Client: The target is a Microbacterium acyl-CoA thioesterase: MTHTIDVPIHLRWGDQDAFGHINNVQAMRILEEARLRAFWVHEDPARSYDAAVIRPDLRVGDEGPYFVVIARHEVEYTVQMPYAHEPVTVRMWFAKLGGSSAELQYEIVRGDAVHVRAASTIVLIDQASGRPVRLPRAMRDAWTPYIGEPLAFHRR

The starting design is a 74-residue minibinder: DLERVIEYLFGNLGVVSKIAVEFPDGTVLFDITLEFAENAEPVIRYVSEHFEIEEADLDEDEKNLFIVARYKDQ

Predicted complex (target, then binder):
Amino acid sequence: MTHTIDVPIHLRWGDQDAFGHINNVQAMRILEEARLRAFWVHEDPARSYDAAVIRPDLRVGDEGPYFVVIARHEVEYTVQMPYAHEPVTVRMWFAKLGGSSAELQYEIVRGDAVHVRAASTIVLIDQASGRPVRLPRAMRDAWTPYIGEPLAFHRR
Amino acid sequence: DLERVIEYLFGNLGVVSKIAVEFPDGTVLFDITLEFAENAEPVIRYVSEHFEIEEADLDEDEKNLFIVARYKDQ
């Protein structure tokens, strides 16, 4: 069983397209918001997810500061996502932790519906040098429990 | 030729998986998982035949090798 980071995200009525569904641009913003909440330390540490290791000053423990580059992103829109008061859940896990990069997997779900399936290649960059660096040990340790099977995407 | 190097590494030299990223400034990141840590040397050698390597980092415990490189001048 894959352990996932499950982040609830409330939809905004104004994010609907002319057909009453959350448009694809807003789906991307939902993924971004969920990623931030999952991996950045909350201002109240008791509310942080276990995977949250990046501080607001972009350090991991005493190392850094870093920033993250999204080098590649794949998205598949499966079932249209209507507005509702109930939040969607962004379910996240890693397909792979590399030396300087990771393959983050996402699903946006509500009830039995999977609305969006996505994957990102993220690369950790040392802010001072602008160069890729090894994932800090604290980051690797926090993310390793969430390694699971990659999503399969259809060619279109 | 980045695509040929990527294709050769896949399934050869003990490479289990790889990520390749080309940045706007012309640098290329190869982030490679190896079957055995000792496979790092032949991988680095192969990449150096096609790219100028700026950095290589081998994590022996995780069997992860990442290489920061640039295309050779031609």
């Amino acid at each position: 069983m894959t352990h996932t980071i499950d982040v609830p995200i409330h939809l905004r009525w104004g994010d609907q397209d002319a057909f009453g569904h959350i448009n694809n641009v807003q789906a991307m913003r939902i993924l971004e918001e969920a990623r931030l909440r999952a991996f950045w330390v909350h201002e109240d540490p008791a509310r942080s997810y276990d995977a949250a290791v990046i501080r607001p000053d972009l350090r991991v423990g005493d190392e850094g500061p870093y920033f993250v580059v999204i080098a590649r992103h794949e998205v598949e829109y499966t079932v249209q996502m209507p507005y509702a008061h109930e939040p969607v859940t962004v379910r996240m896990w890693f397909a792979k932790l590399g030396g300087s990069s990771a393959e983050l997997q996402y699903e946006i779900v509500r009830g039995d519906a999977v609305h969006v399936r996505a994957a990102s290649t993220i690369v950790l960059i040392d802010q001072a040098s602008g160069r890729p660096v090894r994932l800090p040990r604290a980051m690797r340790d926090a993310w390793t429990p969430y390694i699971g099977e990659p999503l399969a995407f259809h060619r279109r | 030729d980045l695509e040929r190097v990527i294709e050769y590494l896949f399934g050869n030299l003990g490479v289990v998986s790889k990520i390749a990223v080309e940045f706007p400034d012309g640098t290329v990141l190869f982030d490679i998982t190896l079957e055995f840590a000792e496979n790092a040397e032949p991988v680095i050698r192969y990449v150096s035949e096609h790219f100028e390597i700026e950095e290589a980092d081998l994590d022996e415990d995780e069997k992860n090798l990442f290489i920061v490189a640039r295309y050779k001048d031609q």

What does the site look like?

Consultant: The target's strands offer a nonpolar patch of V69, A71, V123, I125 and P132, near a loop running through G98, G99 and S100. Positive charges come from its K96, R131, R134, R137 and R140. The binder meets this surface mainly with four strands. All structures and shifts in binding discussed here are computed, and none is confirmed by measurement.

Client: Does N64S+V68L in the binder make the association less stable?

Consultant: Yes, predicted stability falls, so the starting design remains the current lead. On strand 4, S64 trades asparagine's contact with target G98 and G99 for a hydrogen bond to R134, while L68 meets target P132 as valine does. Binder S17 loses its hydrogen bond to target K96, and binder D59 its salt bridge to R134. Neither change can be blamed alone.

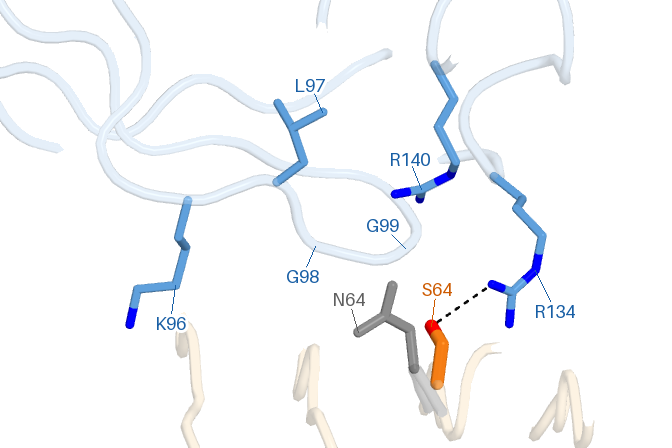
N64S near target G98, G99 and R134, with the old side chain gray, the new one orange and target residues blue. Here and below, any dashes link polar atoms that lie close in one sampled model; the text goes by what most predictions agree on, which may be fewer bonds.

Client: Is I19V+T27V+F66I+V68L likely to hurt the interaction?

Consultant: No, it is predicted to help, and this candidate becomes the current lead. On strand 4, the smaller I66 keeps target G99, S100 and R134 but releases P132 and V133, while L68 reaches R131 as well as P132. Strand 1's V19 keeps target T121 but lets go of K96 and E103, and strand 2's V27 grazes R131. The strand 4 pair may fit better together, though nothing isolates that effect.

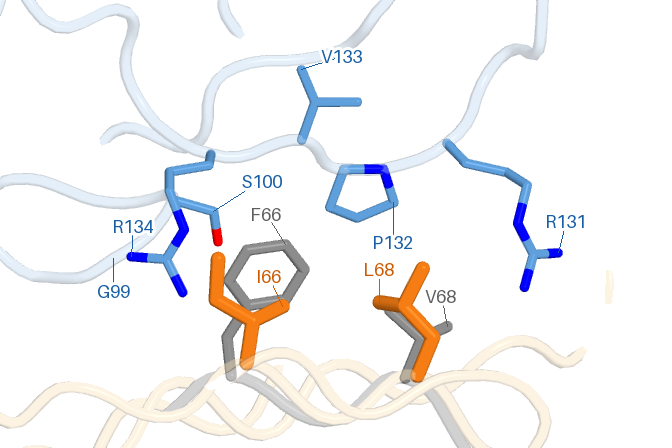
F66I and V68L beside target G99, S100, R131, P132 and R134.

Client: K18I+D25N would impair recognition of the target. True?

Consultant: Not true; modelled recognition improves, and both changes carry forward. Position 18 on strand 1 has no lasting target contact either way, and loop residue N25 only begins to brush target G130. Binder N64 gains a backbone hydrogen bond with target R134, but salt bridges to R134 and R137 disappear. The contacts don't readily explain the gain.

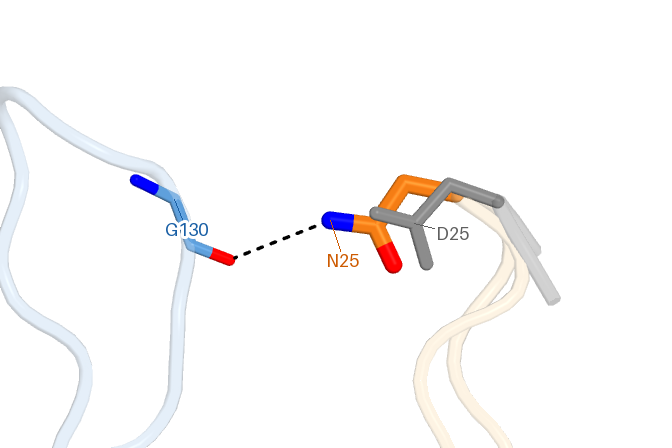
D25N beside target G130.

Client: Does L29Y+D31A+E54D destabilize the association?

Consultant: Yes, the prediction is far worse, with no reliable placement of the binder. In the current lead, strand 2's L29 rests on target V123 and P132, and its neighbor D31 hydrogen-bonds to the target backbone at G99, S100 and S101. Strand 3's E54 pairs with target R131. Alanine cannot make aspartate's bonds, tyrosine may crowd the patch, and D54 has less reach.

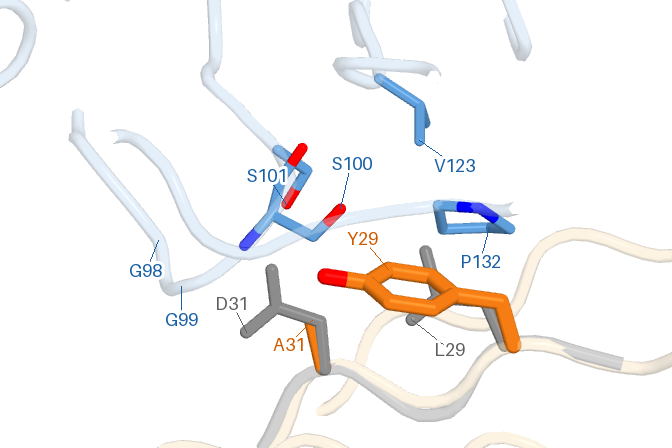
L29Y and D31A laid onto the earlier design's pose, near target G98 to S101, V123 and P132.

Client: Would V16K+N64S hurt the interaction?

Consultant: No, the predicted interaction stays about the same, and the current lead is kept. Position 16 on strand 1 stays out of steady contact. At binder position 64, serine makes the same kinds of hydrogen bond to target R134 as asparagine, suggesting that either small polar residue serves here.

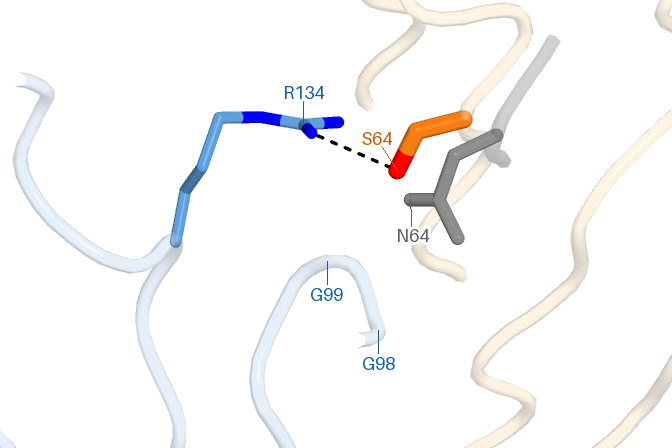
N64S with target G98, G99 and R134.

Client: L29W+L68R would impair recognition. True?

Consultant: True, predicted recognition suffers badly. W29 still covers target V123 and P132 and adds S100, but binder F23 loses V123, perhaps displaced by the large ring. R68 gives up leucine's contact with target P132 and brings a positive charge near R131, which loses its salt bridge to binder E54. Crowding and repulsion may both contribute.

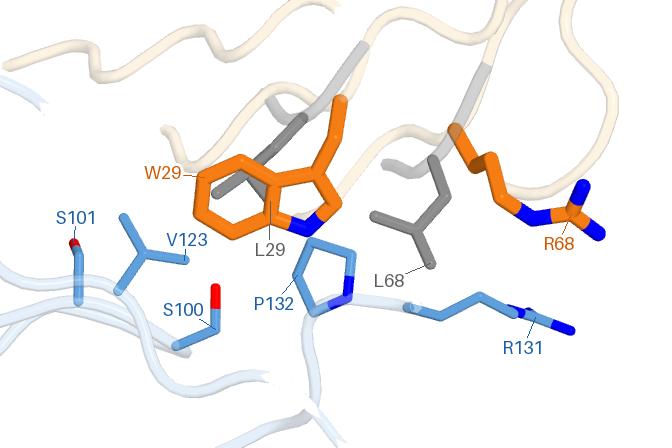
L29W and L68R with target S100, V123, R131 and P132.

Client: Does L29H+E55D make the complex less stable?

Consultant: Yes, much less stable in the model. H29 keeps leucine's target partners, V123 and P132, and adds a hydrogen bond to S100. Position 55 on strand 3 only skims target R131 with either acid. The contacts show no clear loss, though burying a polar ring against nonpolar groups could be costly.

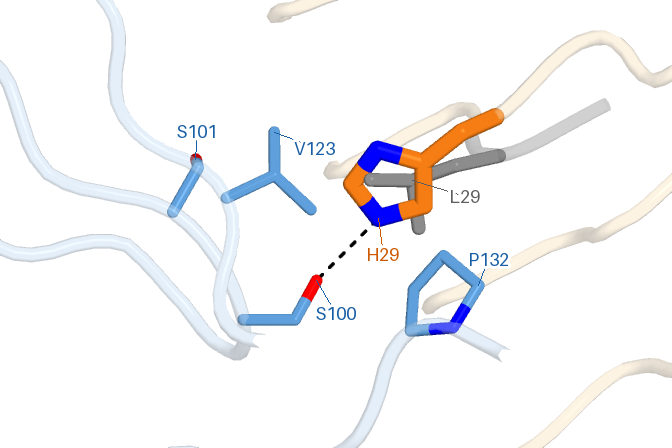
L29H with target S100, V123 and P132.

Client: Is T33E+N64S+Y71N likely to harm the interaction?

Consultant: No, it is expected to help, and this becomes the current lead. On strand 2, T33 hardly reaches target K96, whereas the longer, negative E33 forms a salt bridge with it. S64 preserves the hydrogen bonds to target R134, loop position 71 stays off the interface, and binder D31 gains packing against target S100. The new charge pair is a plausible reason, but it isn't tested alone.

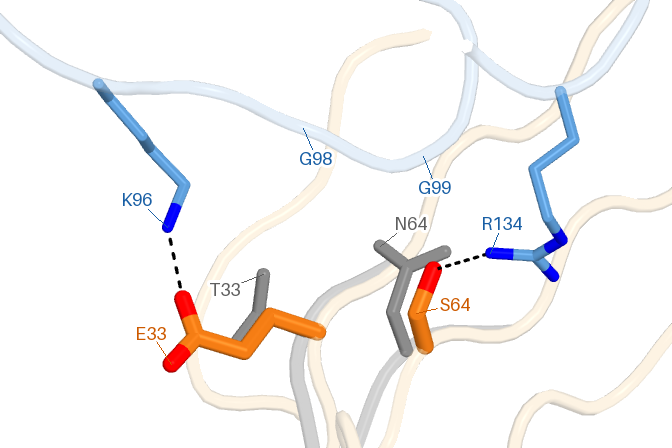
N64S and T33E with target K96, G98, G99 and R134.

Client: D57N+L68K would impair recognition. True?

Consultant: True, computed recognition is severely impaired, and no dependable bound arrangement emerges. In the current lead, strand 3's D57 holds target R134 through a salt bridge and a backbone hydrogen bond, and L68 lies against target R131 and P132. Removing an acid and adding a base probably suits this arginine-rich edge poorly.

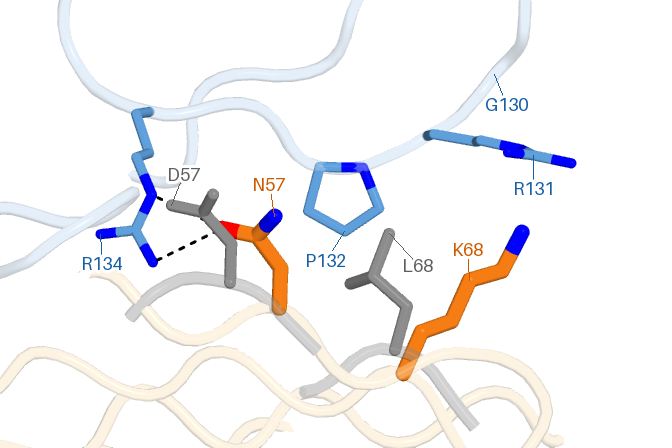
L68K and D57N with target R131, P132 and R134.

Client: Does D31F+E33H+L58I+I66V loosen the association?

Consultant: Yes, predicted stability drops sharply, leaving the binder's position uncertain. Phenylalanine cannot reproduce D31's hydrogen bonds to the target loop, and histidine lacks E33's negative charge for target K96. V66 shortens a side chain that touches target G99, S100 and R134, while strand 3's L58 has little contact to lose. The missing acids are reasonable suspects among the four.

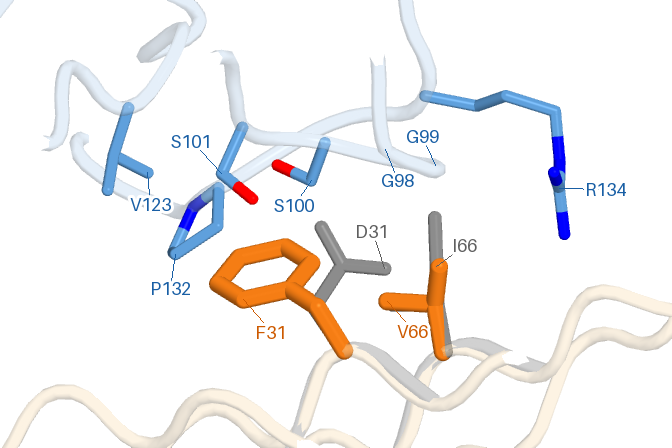
D31F and I66V laid onto the earlier design's pose, near target G98 to S101 and R134.

Client: Could F23D+E33D+L68M hurt the interaction?

Consultant: Yes, it is predicted to hurt a great deal. Strand 1's F23 spans target V69, V123, I125 and P132, and aspartate holds none of them. D33 retains the salt bridge to target K96, while M68 keeps target P132 but loses R131. Uncovering the nonpolar patch seems the likeliest cost.

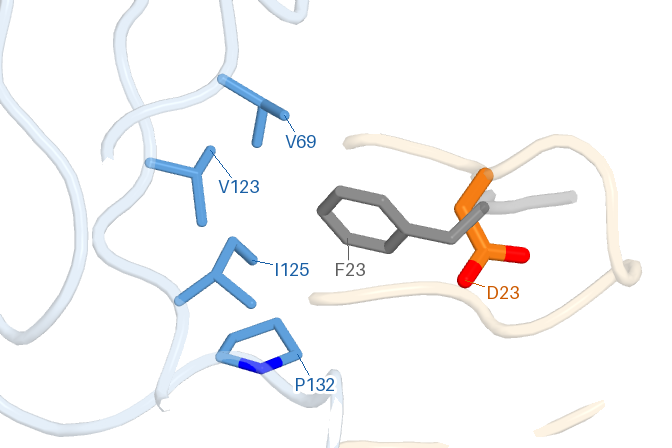
F23D with target V69, V123, I125 and P132.

Client: S17W+E62Y would impair recognition. True?

Consultant: Not true; predicted recognition improves, making this the current lead. S17 on strand 1 only grazes target K96, but tryptophan lies against both K96 and G98. In a binder loop, E62 scarcely meets target R140, whereas tyrosine contacts R137 and R140. Aromatic faces can rest along long lysine and arginine side chains, which may help at either position.

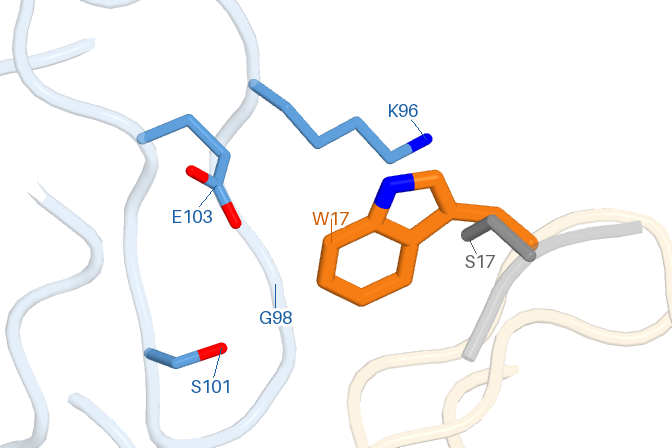
S17W with target K96, G98, S101 and E103.

Client: Does L29F+L58S+D61R+L65P make the association less stable?

Consultant: Yes, far less stable by prediction. F29 loses leucine's contact with target V123, and binder V21 and F23 come away from target A71, V123 and I125. Reversing the charge of loop residue D61 removes its salt bridge to target R137. S58 and P65 lose faint contacts with target R134, and proline may also distort strand 4.

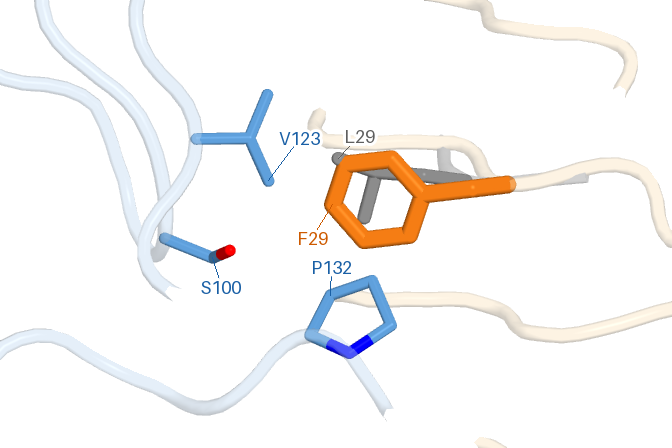
L29F with target S100, V123 and P132.

Client: Is L29R+D31E likely to damage the interaction?

Consultant: Yes, the expected damage is large, and the model finds no convincing way to seat the binder. Arginine puts a charge where L29 covers target V123 and P132. Glutamate keeps D31's charge, but its extra length may spoil the hydrogen bonds to the target loop. Their effects can't be separated here.

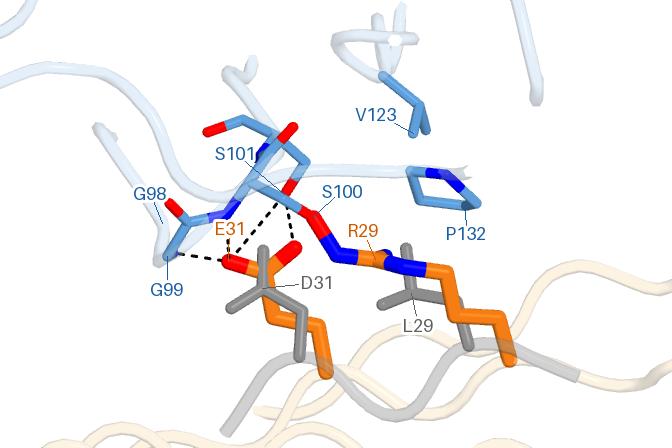
D31E and L29R with target G98 to S101, V123 and P132.

Client: V19N+E33Q+E54Q+D61Q would impair recognition. True?

Consultant: True, modelled recognition declines. N19 replaces valine's light contacts with hydrogen bonds to target R72 and S101, but three salt bridges go. Binder Q33 and Q54 manage hydrogen bonds to target K96 and R131 respectively, and Q61 just brushes target R137. Neutral amides appear to be poorer partners than acids for this positive surface.

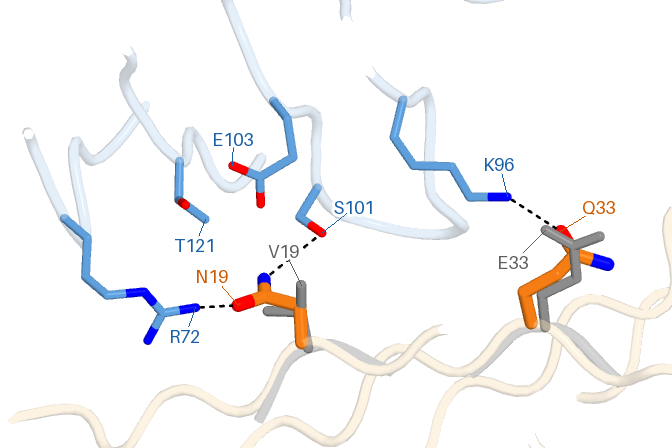
V19N and E33Q with target R72, K96 and S101.

Client: Does L29N+L68W destabilize the complex?

Consultant: Yes, computed stability is lower. N29 hydrogen-bonds to target S100 and keeps P132 but loses V123. W68 retains leucine's contacts and adds a hydrogen bond to the backbone of target P132. Meanwhile binder F23 loses target V123, and binder E54 its salt bridge to R131. The added bonds apparently don't repay these losses.

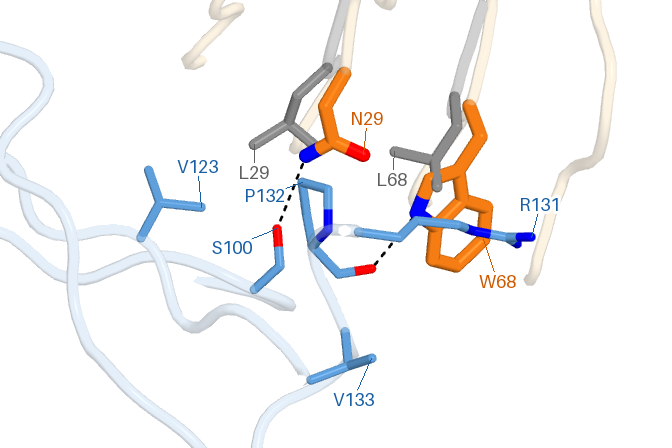
L29N and L68W with target S100, V123, R131 and P132.

Client: Would V21P+L29R hurt the interaction?

Consultant: Yes, the prediction is much poorer and gives no trustworthy pose. In the current lead, strand 1's V21 touches target A71, and L29 sits against target S100, V123 and P132. Proline removes a backbone hydrogen-bond donor and may disrupt the strand, while arginine is probably hard to bury in leucine's place.

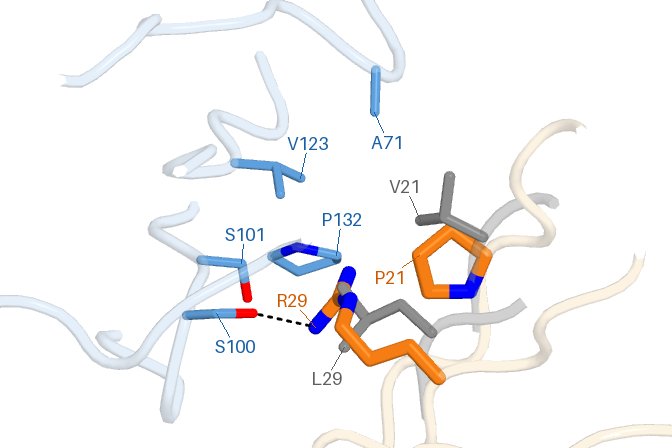
L29R and V21P with target A71, S100, V123 and P132.

Client: I6V+W17S+S64N+L68V would impair recognition. True?

Consultant: True, recognition is predicted to weaken. S17 hydrogen-bonds to target K96 but gives up tryptophan's packing there and at G98. V68 hardly reaches leucine's target partners, R131 and P132. N64 keeps the bonds to target R134, and position 6 in the binder's first helix makes no steady contact. Reduced packing at 17 and 68 is the likely explanation.

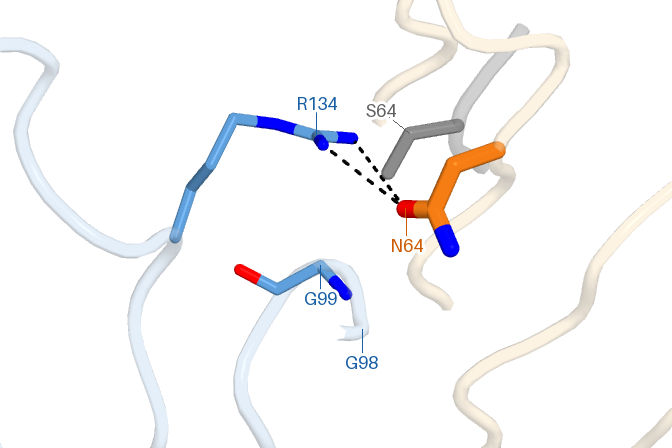
S64N with target G98, G99 and R134.

Client: Is F23E+Y62D likely to hurt the interaction?

Consultant: Yes, it hurts in the model. E23 keeps only target P132, losing phenylalanine's contacts with V69, V123 and I125. D62 exchanges tyrosine's packing against target R137 and R140 for a salt bridge to R137. Even on this positive site, extra acids seem unable to replace the aromatic rings.

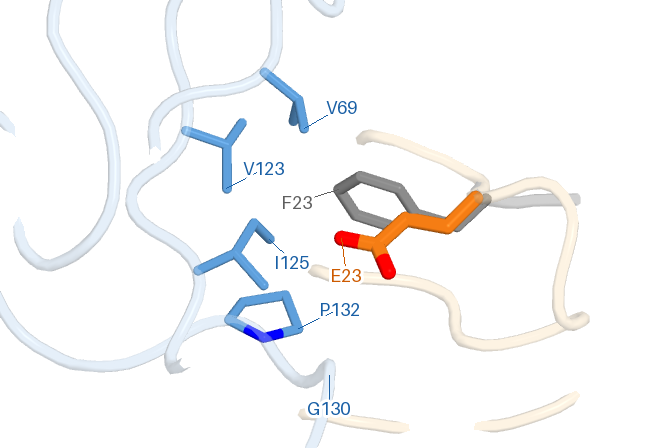
F23E with target V69, V123, I125 and P132.

Client: Which design comes out best overall?

Consultant: The candidate that adds S17W+E62Y, predicted to be far better than the start. Altogether it carries S17W+K18I+I19V+D25N+T27V+T33E+E62Y+N64S+F66I+V68L+Y71N.

Its sequence is: DLERVIEYLFGNLGVVWIVAVEFPNGVVLFDIELEFAENAEPVIRYVSEHFEIEEADLDEDYKSLIILARNKDQ

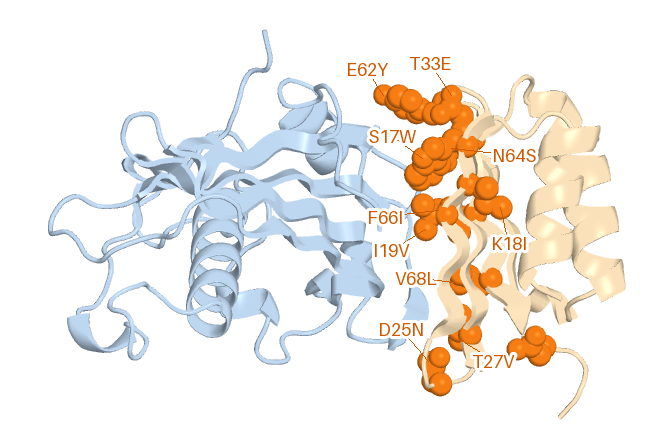
The whole final complex, with the target pale blue, the binder pale orange and side chains that differ from the start as orange spheres.

Client: What does this target want from a binder?

Consultant: The predictions favor a nonpolar center, with binder V21 on target A71, and binder F23 and L29 over the patch around V123 and P132, flanked by the binder's aliphatic I66 and L68. Beside that center, they favor a short acid at binder position 31, bonding to the target backbone from G99 to S101.

Around the rim they favor acids, with binder E33 facing target K96, E54 facing R131, D57 facing R134, and D59 and D61 facing R137. The binder's aromatic W17 and Y62 add packing against basic side chains, and position 64 accepts serine or asparagine.

They disfavor candidates with aromatic, polar or charged replacements for L29, acids at 23, positive charge at 68, substitutions of D31, neutralized rim acids or prolines in strands. Because the changes come in groups, each preference is an inference, firmest where it recurs, as it does for keeping F23, L29 and D31.